# Mutating a minibinder against a DUF2513 domain-containing protein

The target is a DUF2513 domain-containing protein from Herbaspirillum.

Target sequence: MSEREYWMRVISDFYLIGEEDLFFLNDLIGLVSYDENDNFLDKSSEKRIDHAIFLANYLLSTGDFEAGVTVASSAKGVGYVKFDGDIKIYFDLIRKDVRANGLDDFETGFRYWISKIKGRRMNSIPPVSLRDLFEN

Starting binder sequence: MKLTKEQVAELVKENLGDNAEMLELFRKSMSLYYRMADRRGSDTFTQRESPHAVNTIRLIAKSFA

Folding the sequences together gives this model.
Amino acid sequence: MSEREYWMRVISDFYLIGEEDLFFLNDLIGLVSYDENDNFLDKSSEKRIDHAIFLANYLLSTGDFEAGVTVASSAKGVGYVKFDGDIKIYFDLIRKDVRANGLDDFETGFRYWISKIKGRRMNSIPPVSLRDLFEN
Amino acid sequence: MKLTKEQVAELVKENLGDNAEMLELFRKSMSLYYRMADRRGSDTFTQRESPHAVNTIRLIAKSFA
Repeated sequence: MSEREYWMRVISDFYLIGEEDLFFLNDLIGLVSYDENDNFLDKSSEKRIDHAIFLANYLLSTGDFEAGVTVASSAKGVGYVKFDGDIKIYFDLIRKDVRANGLDDFETGFRYWISKIKGRRMNSIPPVSLRDLFEN
Repeated sequence: MKLTKEQVAELVKENLGDNAEMLELFRKSMSLYYRMADRRGSDTFTQRESPHAVNTIRLIAKSFA
């Protein structure tokens, strides 16, 4: 399977399940850590987060997804709140948390998520190649 | 290492038990990976999916400990 075919399938799956569930930073990092043939890519931690953020930004740039944060509450456990601020600030927060806590930290990996906006549907052909976003 | 869906379910039970909050977080986090396996018609997770499932279980269990 070509790299393009693989990523088109991945994006299609984001649209299919995104109304029901969330795509956590932990999950995005997992996706960008392997190639289309399931080979683990020799990437630095910094490169992995760069590529995870590129994927998140790609999804948000479609206009079909929204960014959010996970919040803890002693009264009701875990809550999921839409992030309404400047998306550049959102990505800066992610980078700050990764630098402070590493990629294998629960709060970093599950604090940040992407969700599909209800009713949005995938275009037949993505306008921007995901390969161009990863470069390596 | 490749794990079956059954082996992952065993790890979930061993590490997350019956904690509803942990189980729901696992389900939400792993739904994409389960969809990818279902698309292949496979009960076995790949070399990318298996380590991710194990790490996700570990992170959730550690956080709620």

All structures and effects on binding below are a computational model's presumably reasonable guesses, and none has been measured.

1. With the starting binder as the reference, what does H52→S in its third helix do? Prediction: The variant ranks worse. In the reference, H52 rests against target N26 and hydrogen-bonds to target D27. With serine, the binder cannot be placed reliably on the target, so its new contacts are unknown. Serine is probably too short to replace the ring in either role.

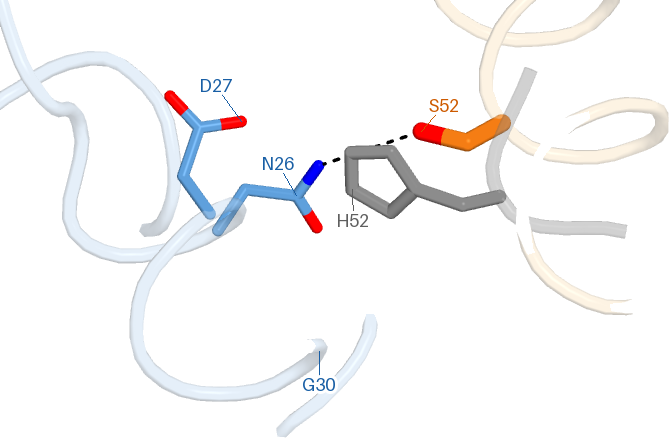
H52→S, with the old side chain in gray, the new one in orange and target residues N26, D27 and G30 in blue. Throughout, dashed lines are the polar contacts of just the one model drawn; the text follows the consensus of the predictions, so the two can differ.

2. What follows from R27→H/R39→Q, which replaces two arginines in the binder's second helix? Prediction: The effect is negative. R27 forms a salt bridge with target D21, which histidine only grazes. R39 forms another with target D13 while lying against the like-charged target R9, and glutamine keeps just a hydrogen bond to D13. Elsewhere, binder M36 and T46 gain contacts with target Y6 and D38, respectively, while binder E21 loses its hydrogen bond to the target V78 backbone. Lost charge pairing is a likely cause, but this step cannot apportion it between the mutations.

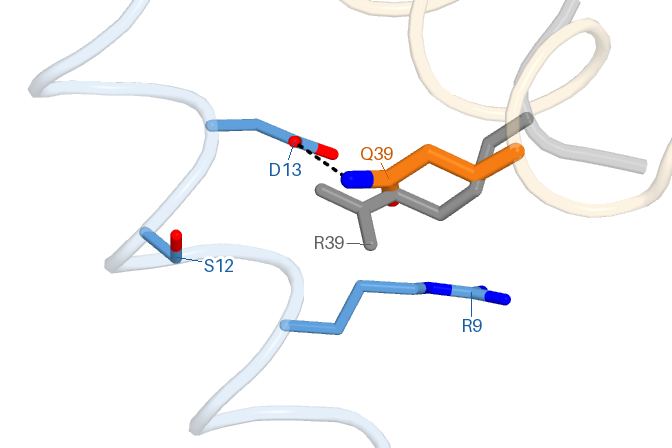
R39→Q beside target R9, S12 and D13.

3. How does the design fare with T44→V, in a binder loop? Prediction: It ranks far better and becomes the reference. Neither threonine nor valine touches the target steadily. Around the interface, binder K28 gains a salt bridge to target D21, and binder L32 and Y33 settle against target F23 and D27, respectively. Binder S31 lets go of target D21, and binder E21 eases away from target V78. Swapping a hydroxyl for a methyl may alter the loop and the seating of the helices, though no direct contact explains the gain.

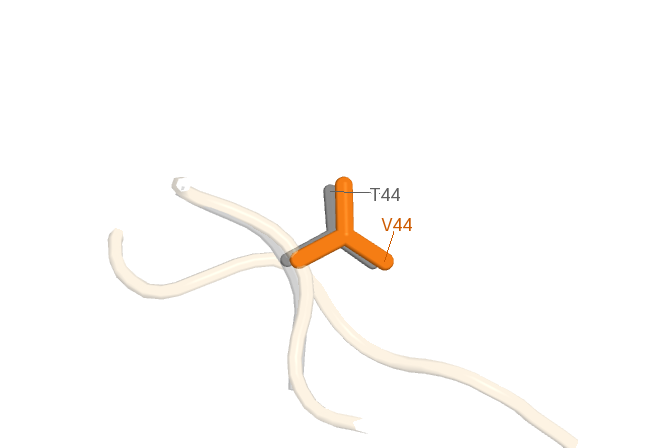
T44→V, with no target residue near enough to be drawn.

4. What happens when R39→Y puts an aromatic ring in the second helix? Prediction: The effect is strongly negative. The reference arginine pairs with target D13, whereas the variant has no dependable modelled position on the target. Tyrosine is neutral and much less flexible, so it presumably cannot stand in for a long, positive side chain reaching toward a carboxylate.

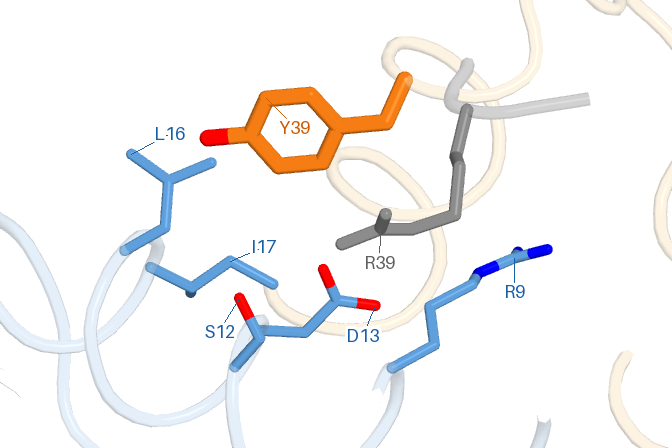
R39→Y among target R9, S12, D13, L16 and I17.

5. Where does S29→H, also in the second helix, leave the design? Prediction: It ranks far worse than the reference. Serine sits against target F24 and F110 and hydrogen-bonds to target D27. Histidine touches both rings and also target F106, but drops the hydrogen bond. Binder L25 loses target F24 and F106, and binder K28 loses its salt bridge to target D21, although binder S31 and R39 gain contacts. The larger ring seems to crowd a tight site and dislodge its neighbors.

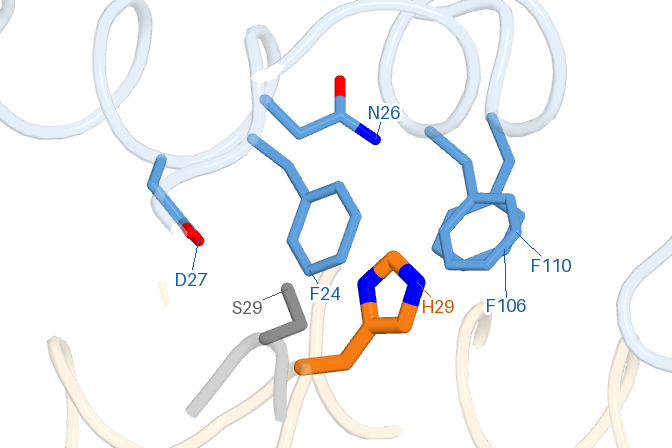
S29→H with target F24, N26, D27, F106 and F110.

6. E21→D shortens an acidic side chain in the second helix by one carbon. What is the result? Prediction: There is a large negative effect. Glutamate only brushes target S73 and V78, yet with aspartate the arrangement of the complex becomes uncertain. Such faint contacts do not explain the loss. Aspartate's shorter reach or its lower tendency to form a helix may contribute.

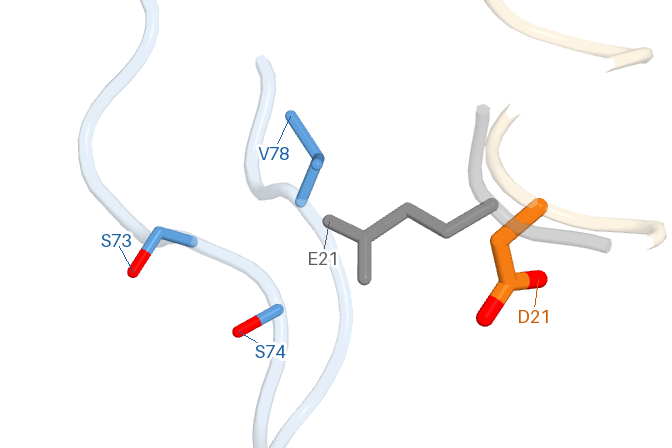
E21→D, laid onto the earlier design's pose, near target S73, S74 and V78.

7. What comes of T56→S, which removes a methyl group in the third helix? Prediction: The effect is positive, and S56 joins V44 in the reference. Both threonine and serine hydrogen-bond to target N26, so the contact changes lie elsewhere. Binder L25 trades target F110 for V78, binder K28 meets target F24, and the backbone of binder Q47 hydrogen-bonds to target Y34. Keeping the hydroxyl on a smaller, unbranched side chain may let the helices settle more comfortably.

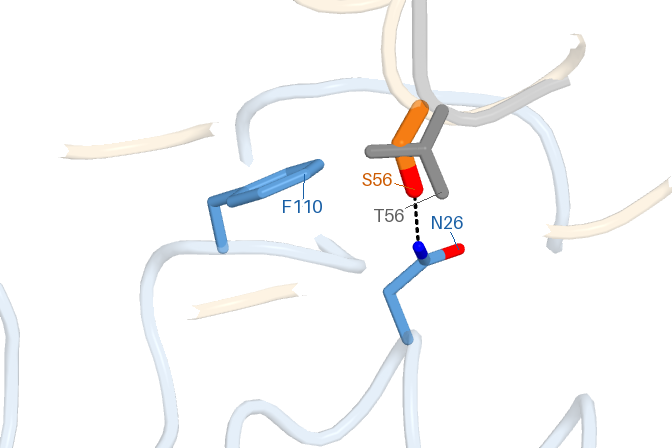
T56→S next to target N26 and F110.

8. How does E21→Q, which neutralizes this second-helix position, compare with the reference? Prediction: It ranks about the same and is not carried forward. In the current reference, E21 lies against target G77 and V78 and hydrogen-bonds to the V78 backbone. Glutamine keeps the packing without that bond, while binder E24 gains a hydrogen bond to target Y80. Together with step 6, this suggests that length or helix preference matters more here than charge.

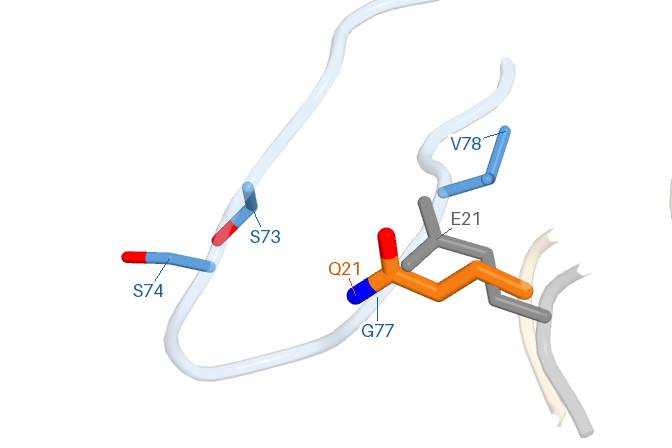
E21→Q alongside target S73, S74, G77 and V78.

9. What does R39→A, leaving only a methyl at this second-helix site, do to the ranking? Prediction: The design ranks far worse. Alanine cannot make arginine's salt bridge to target D13, and no trustworthy placement of the binder emerges. Designs with glutamine, tyrosine and alanine here have all fallen behind, which suggests that pairing with D13 outweighs any repulsion from nearby target R9.

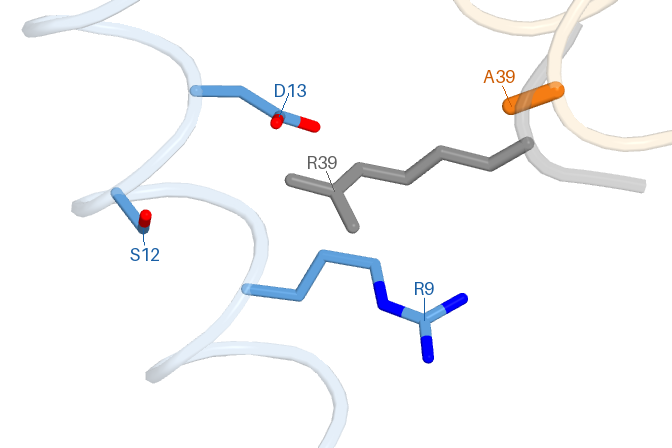
R39→A facing target R9, S12 and D13.

10. How does the third helix respond to H52→A? Prediction: The effect is strongly negative. The reference histidine nestles against target N26 and D27 and hydrogen-bonds to the latter, while the alanine variant gives no clear docking arrangement. As with serine in step 1, a small side chain apparently cannot supply the mix of bulk and polar reach that suits this patch.

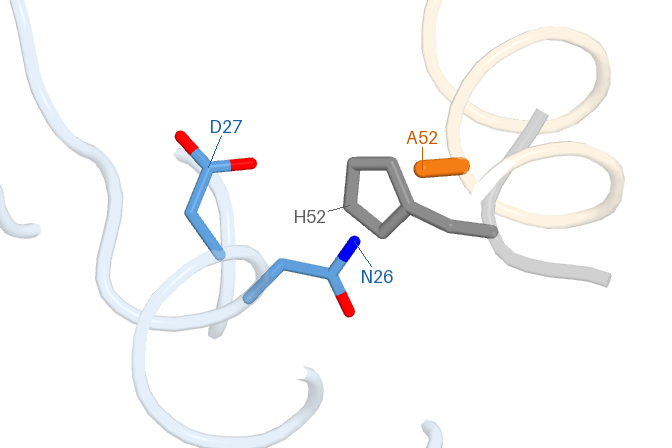
H52→A opposite target N26 and D27.

11. What is the effect of R35→P within the second helix? Prediction: The variant ranks far worse. R35 stretches across target D13, L16 and I17 and forms a salt bridge with D13, using both its hydrocarbon stem and its charged tip. With proline, the binder's position is unresolved. Proline removes that side chain and also lacks the backbone NH needed for helical hydrogen bonding, so lost contacts and a distorted helix could both contribute.

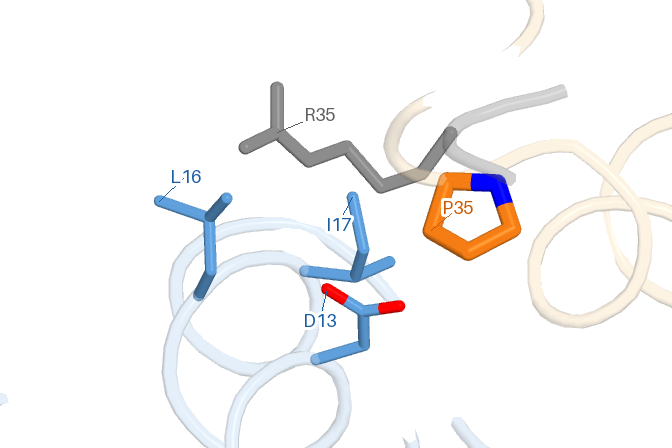
R35→P by target D13, L16 and I17.

12. S63→I places a branched hydrophobic residue near the end of the third helix. How does it fare? Prediction: The effect is negative. Isoleucine touches target F106, just as serine does. Binder Q47, N55 and L59 gain contacts with target D38, N26 and F106, respectively, while binder L25, R48 and S56 lose theirs with target F106, Y6 and N26, in R48's case only the packing. The extra bulk finds no new partner and seems instead to shift the interface unfavorably.

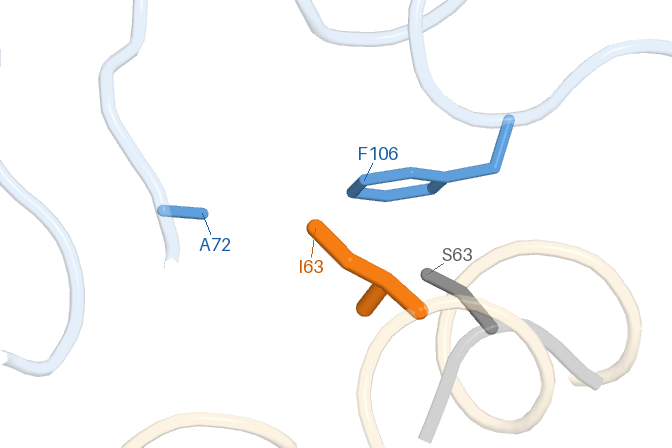
S63→I close to target A72 and F106.

13. What happens with E21→R/T46→D, a charge reversal in the second helix combined with a new acid in the loop? Prediction: The ranking is essentially unchanged, and the reference stays. Arginine still lies against target G77 and V78, without glutamate's hydrogen bond to the V78 backbone. D46 stays in contact with target D38 but replaces threonine's hydrogen bond with a meeting of like charges. New hydrogen bonds join binder E24 to target Y80, and the backbones of binder Q47 and R48 to target D38. Gains and losses may cancel, though neither mutation's effect is isolated.

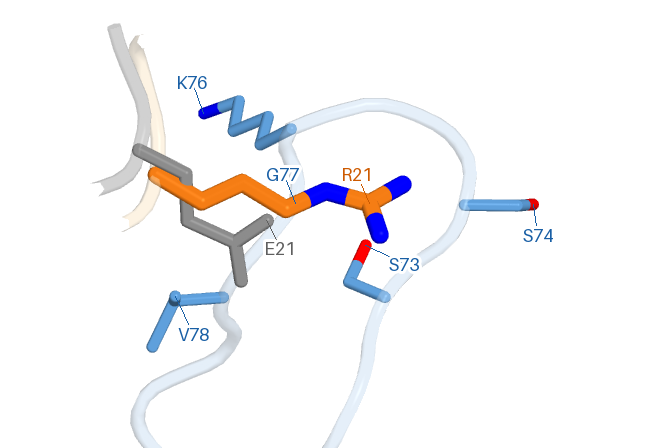
E21→R amid target S73, S74, K76, G77 and V78.

14. How does R27→G/K28→I, at adjacent positions in the second helix, affect the design? Prediction: It ranks far worse. Both original residues form salt bridges with target D21, and K28 also runs along target L22, F24 and Y80. The variant cannot be docked with any certainty. Losing both positive partners of D21 is a plausible cause, and glycine may also loosen the helix, but neither mutation can be blamed alone.

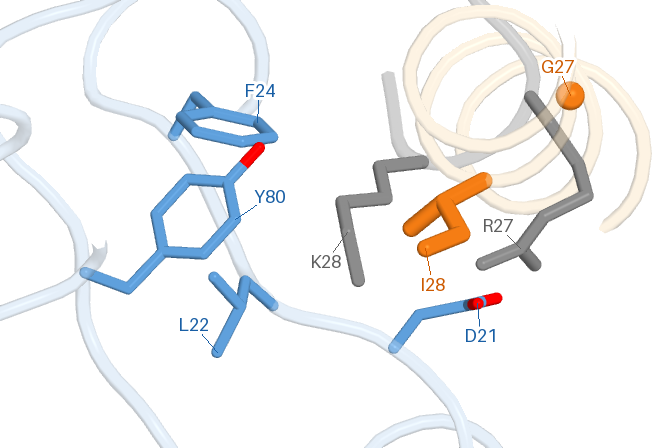
R27→G/K28→I with target D21, L22, F24 and Y80.

15. What does reversing a charge in the third helix with R48→D bring about? Prediction: The effect is large and negative. R48 lies against target Y6 and Y34, hydrogen-bonds to Y6 and to the backbones of target Y34 and D35, and pairs with target D38. The variant's placement is too doubtful to read contacts from. Aspartate is probably too short for this network and would bring negative charge toward an already acidic loop.

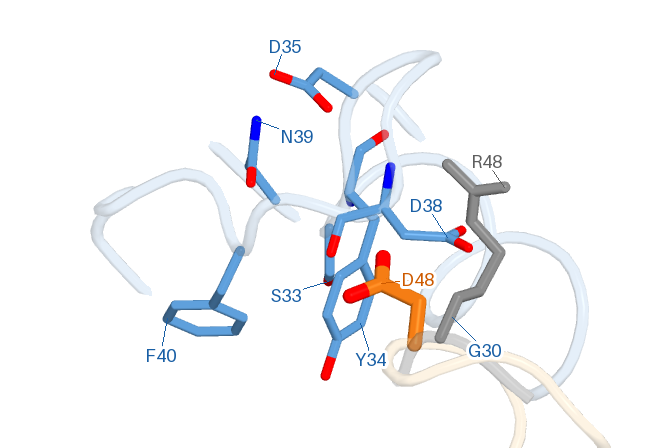
R48→D, laid onto the earlier design's pose, with target residues including Y34, D35 and D38.

16. S63→Y places an aromatic residue near the end of the third helix. How does it fare? Prediction: It ranks better, and Y63 enters the reference. Tyrosine retains serine's contact with target F106 and also reaches target A72, leaning on it and hydrogen-bonding to its backbone. The contrast with isoleucine suggests that a long, flat side chain with a polar tip offers something here that hydrophobic bulk alone does not.

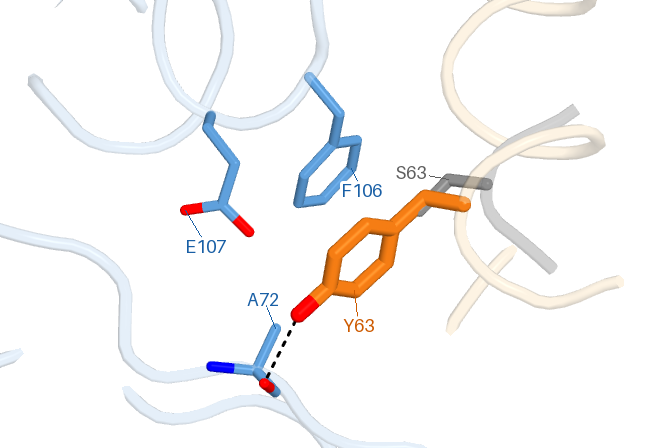
S63→Y beside target A72, F106 and E107.

17. What results from Q47→N/P51→G, both in the third helix? Prediction: The effect is positive, and both mutations are kept. Q47 hydrogen-bonds through its backbone to target Y34 and also bonds to the target D38 backbone. N47 fits against both residues and forms hydrogen bonds with the side chain and backbone of D38. Position 51 only skims target Y34, as either proline or glycine. Binder S29 gains hydrogen bonds to target N26 and D27, while binder R48 meets target L31 and gives up its salt bridge to target D38. The shorter amide may suit the target loop, or removing proline may relax the helix, and this step cannot separate the two.

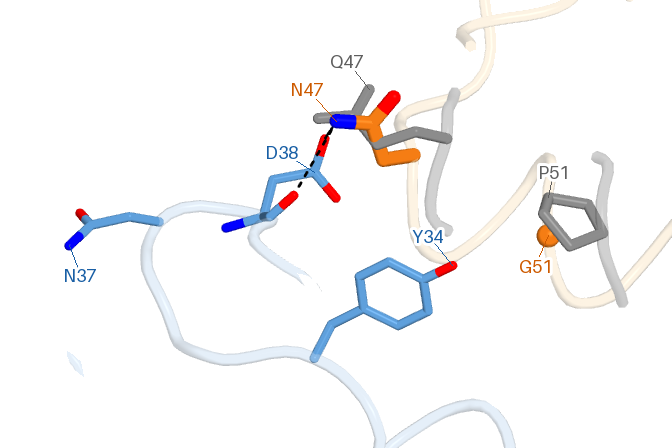
Q47→N/P51→G near target Y34, N37 and D38.

The best design overall carries T44→V/Q47→N/P51→G/T56→S/S63→Y. It ranks far better than the start, and its interface is predicted with confidence.

Final binder sequence: MKLTKEQVAELVKENLGDNAEMLELFRKSMSLYYRMADRRGSDVFTNRESGHAVNSIRLIAKYFA

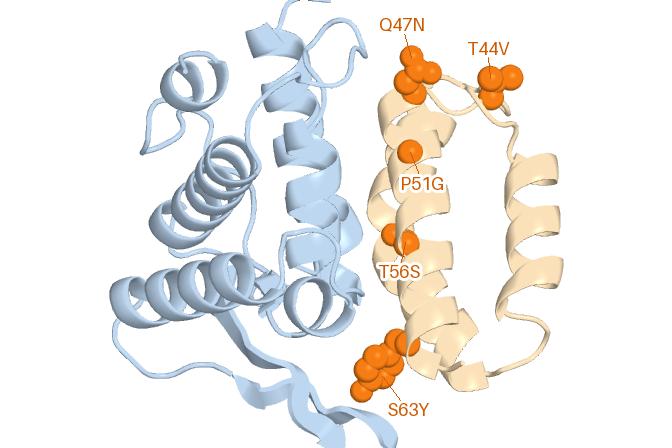
The whole final complex, with the target in pale blue, the binder in pale orange and the side chains that differ from the start as orange spheres.

For this target, the predictions favor long, positive side chains facing its acidic residues: binder R35 and R39 at target D13, and binder R27 and K28 at target D21. They also favor arginine at binder position 48, which in the final model engages target Y6, L31, Y34 and D35 even without its salt bridge. The target's polar N26 and D27 are best met by histidine at binder position 52 and small serines at 29 and 56.

The modelled hydrophobic contact comes from binder L32, Y33 and M36 around target L31, and from binder L25, L59, I60 and F64 around target F106, although none of these binder residues was varied. At the edge of that patch, tyrosine is preferred at binder position 63, where it ends up touching target F106 and hydrogen-bonding to target E107. Binder V44 is favored without any steady contact, and N47 and G51 are favored as a pair. Binder position 21 appears to accept long side chains regardless of charge.

The predictions argue against stripping the binder of those positive charges, shrinking H52, or introducing histidine at 29, aspartate at 21 or 48, proline at 35 or isoleucine at 63.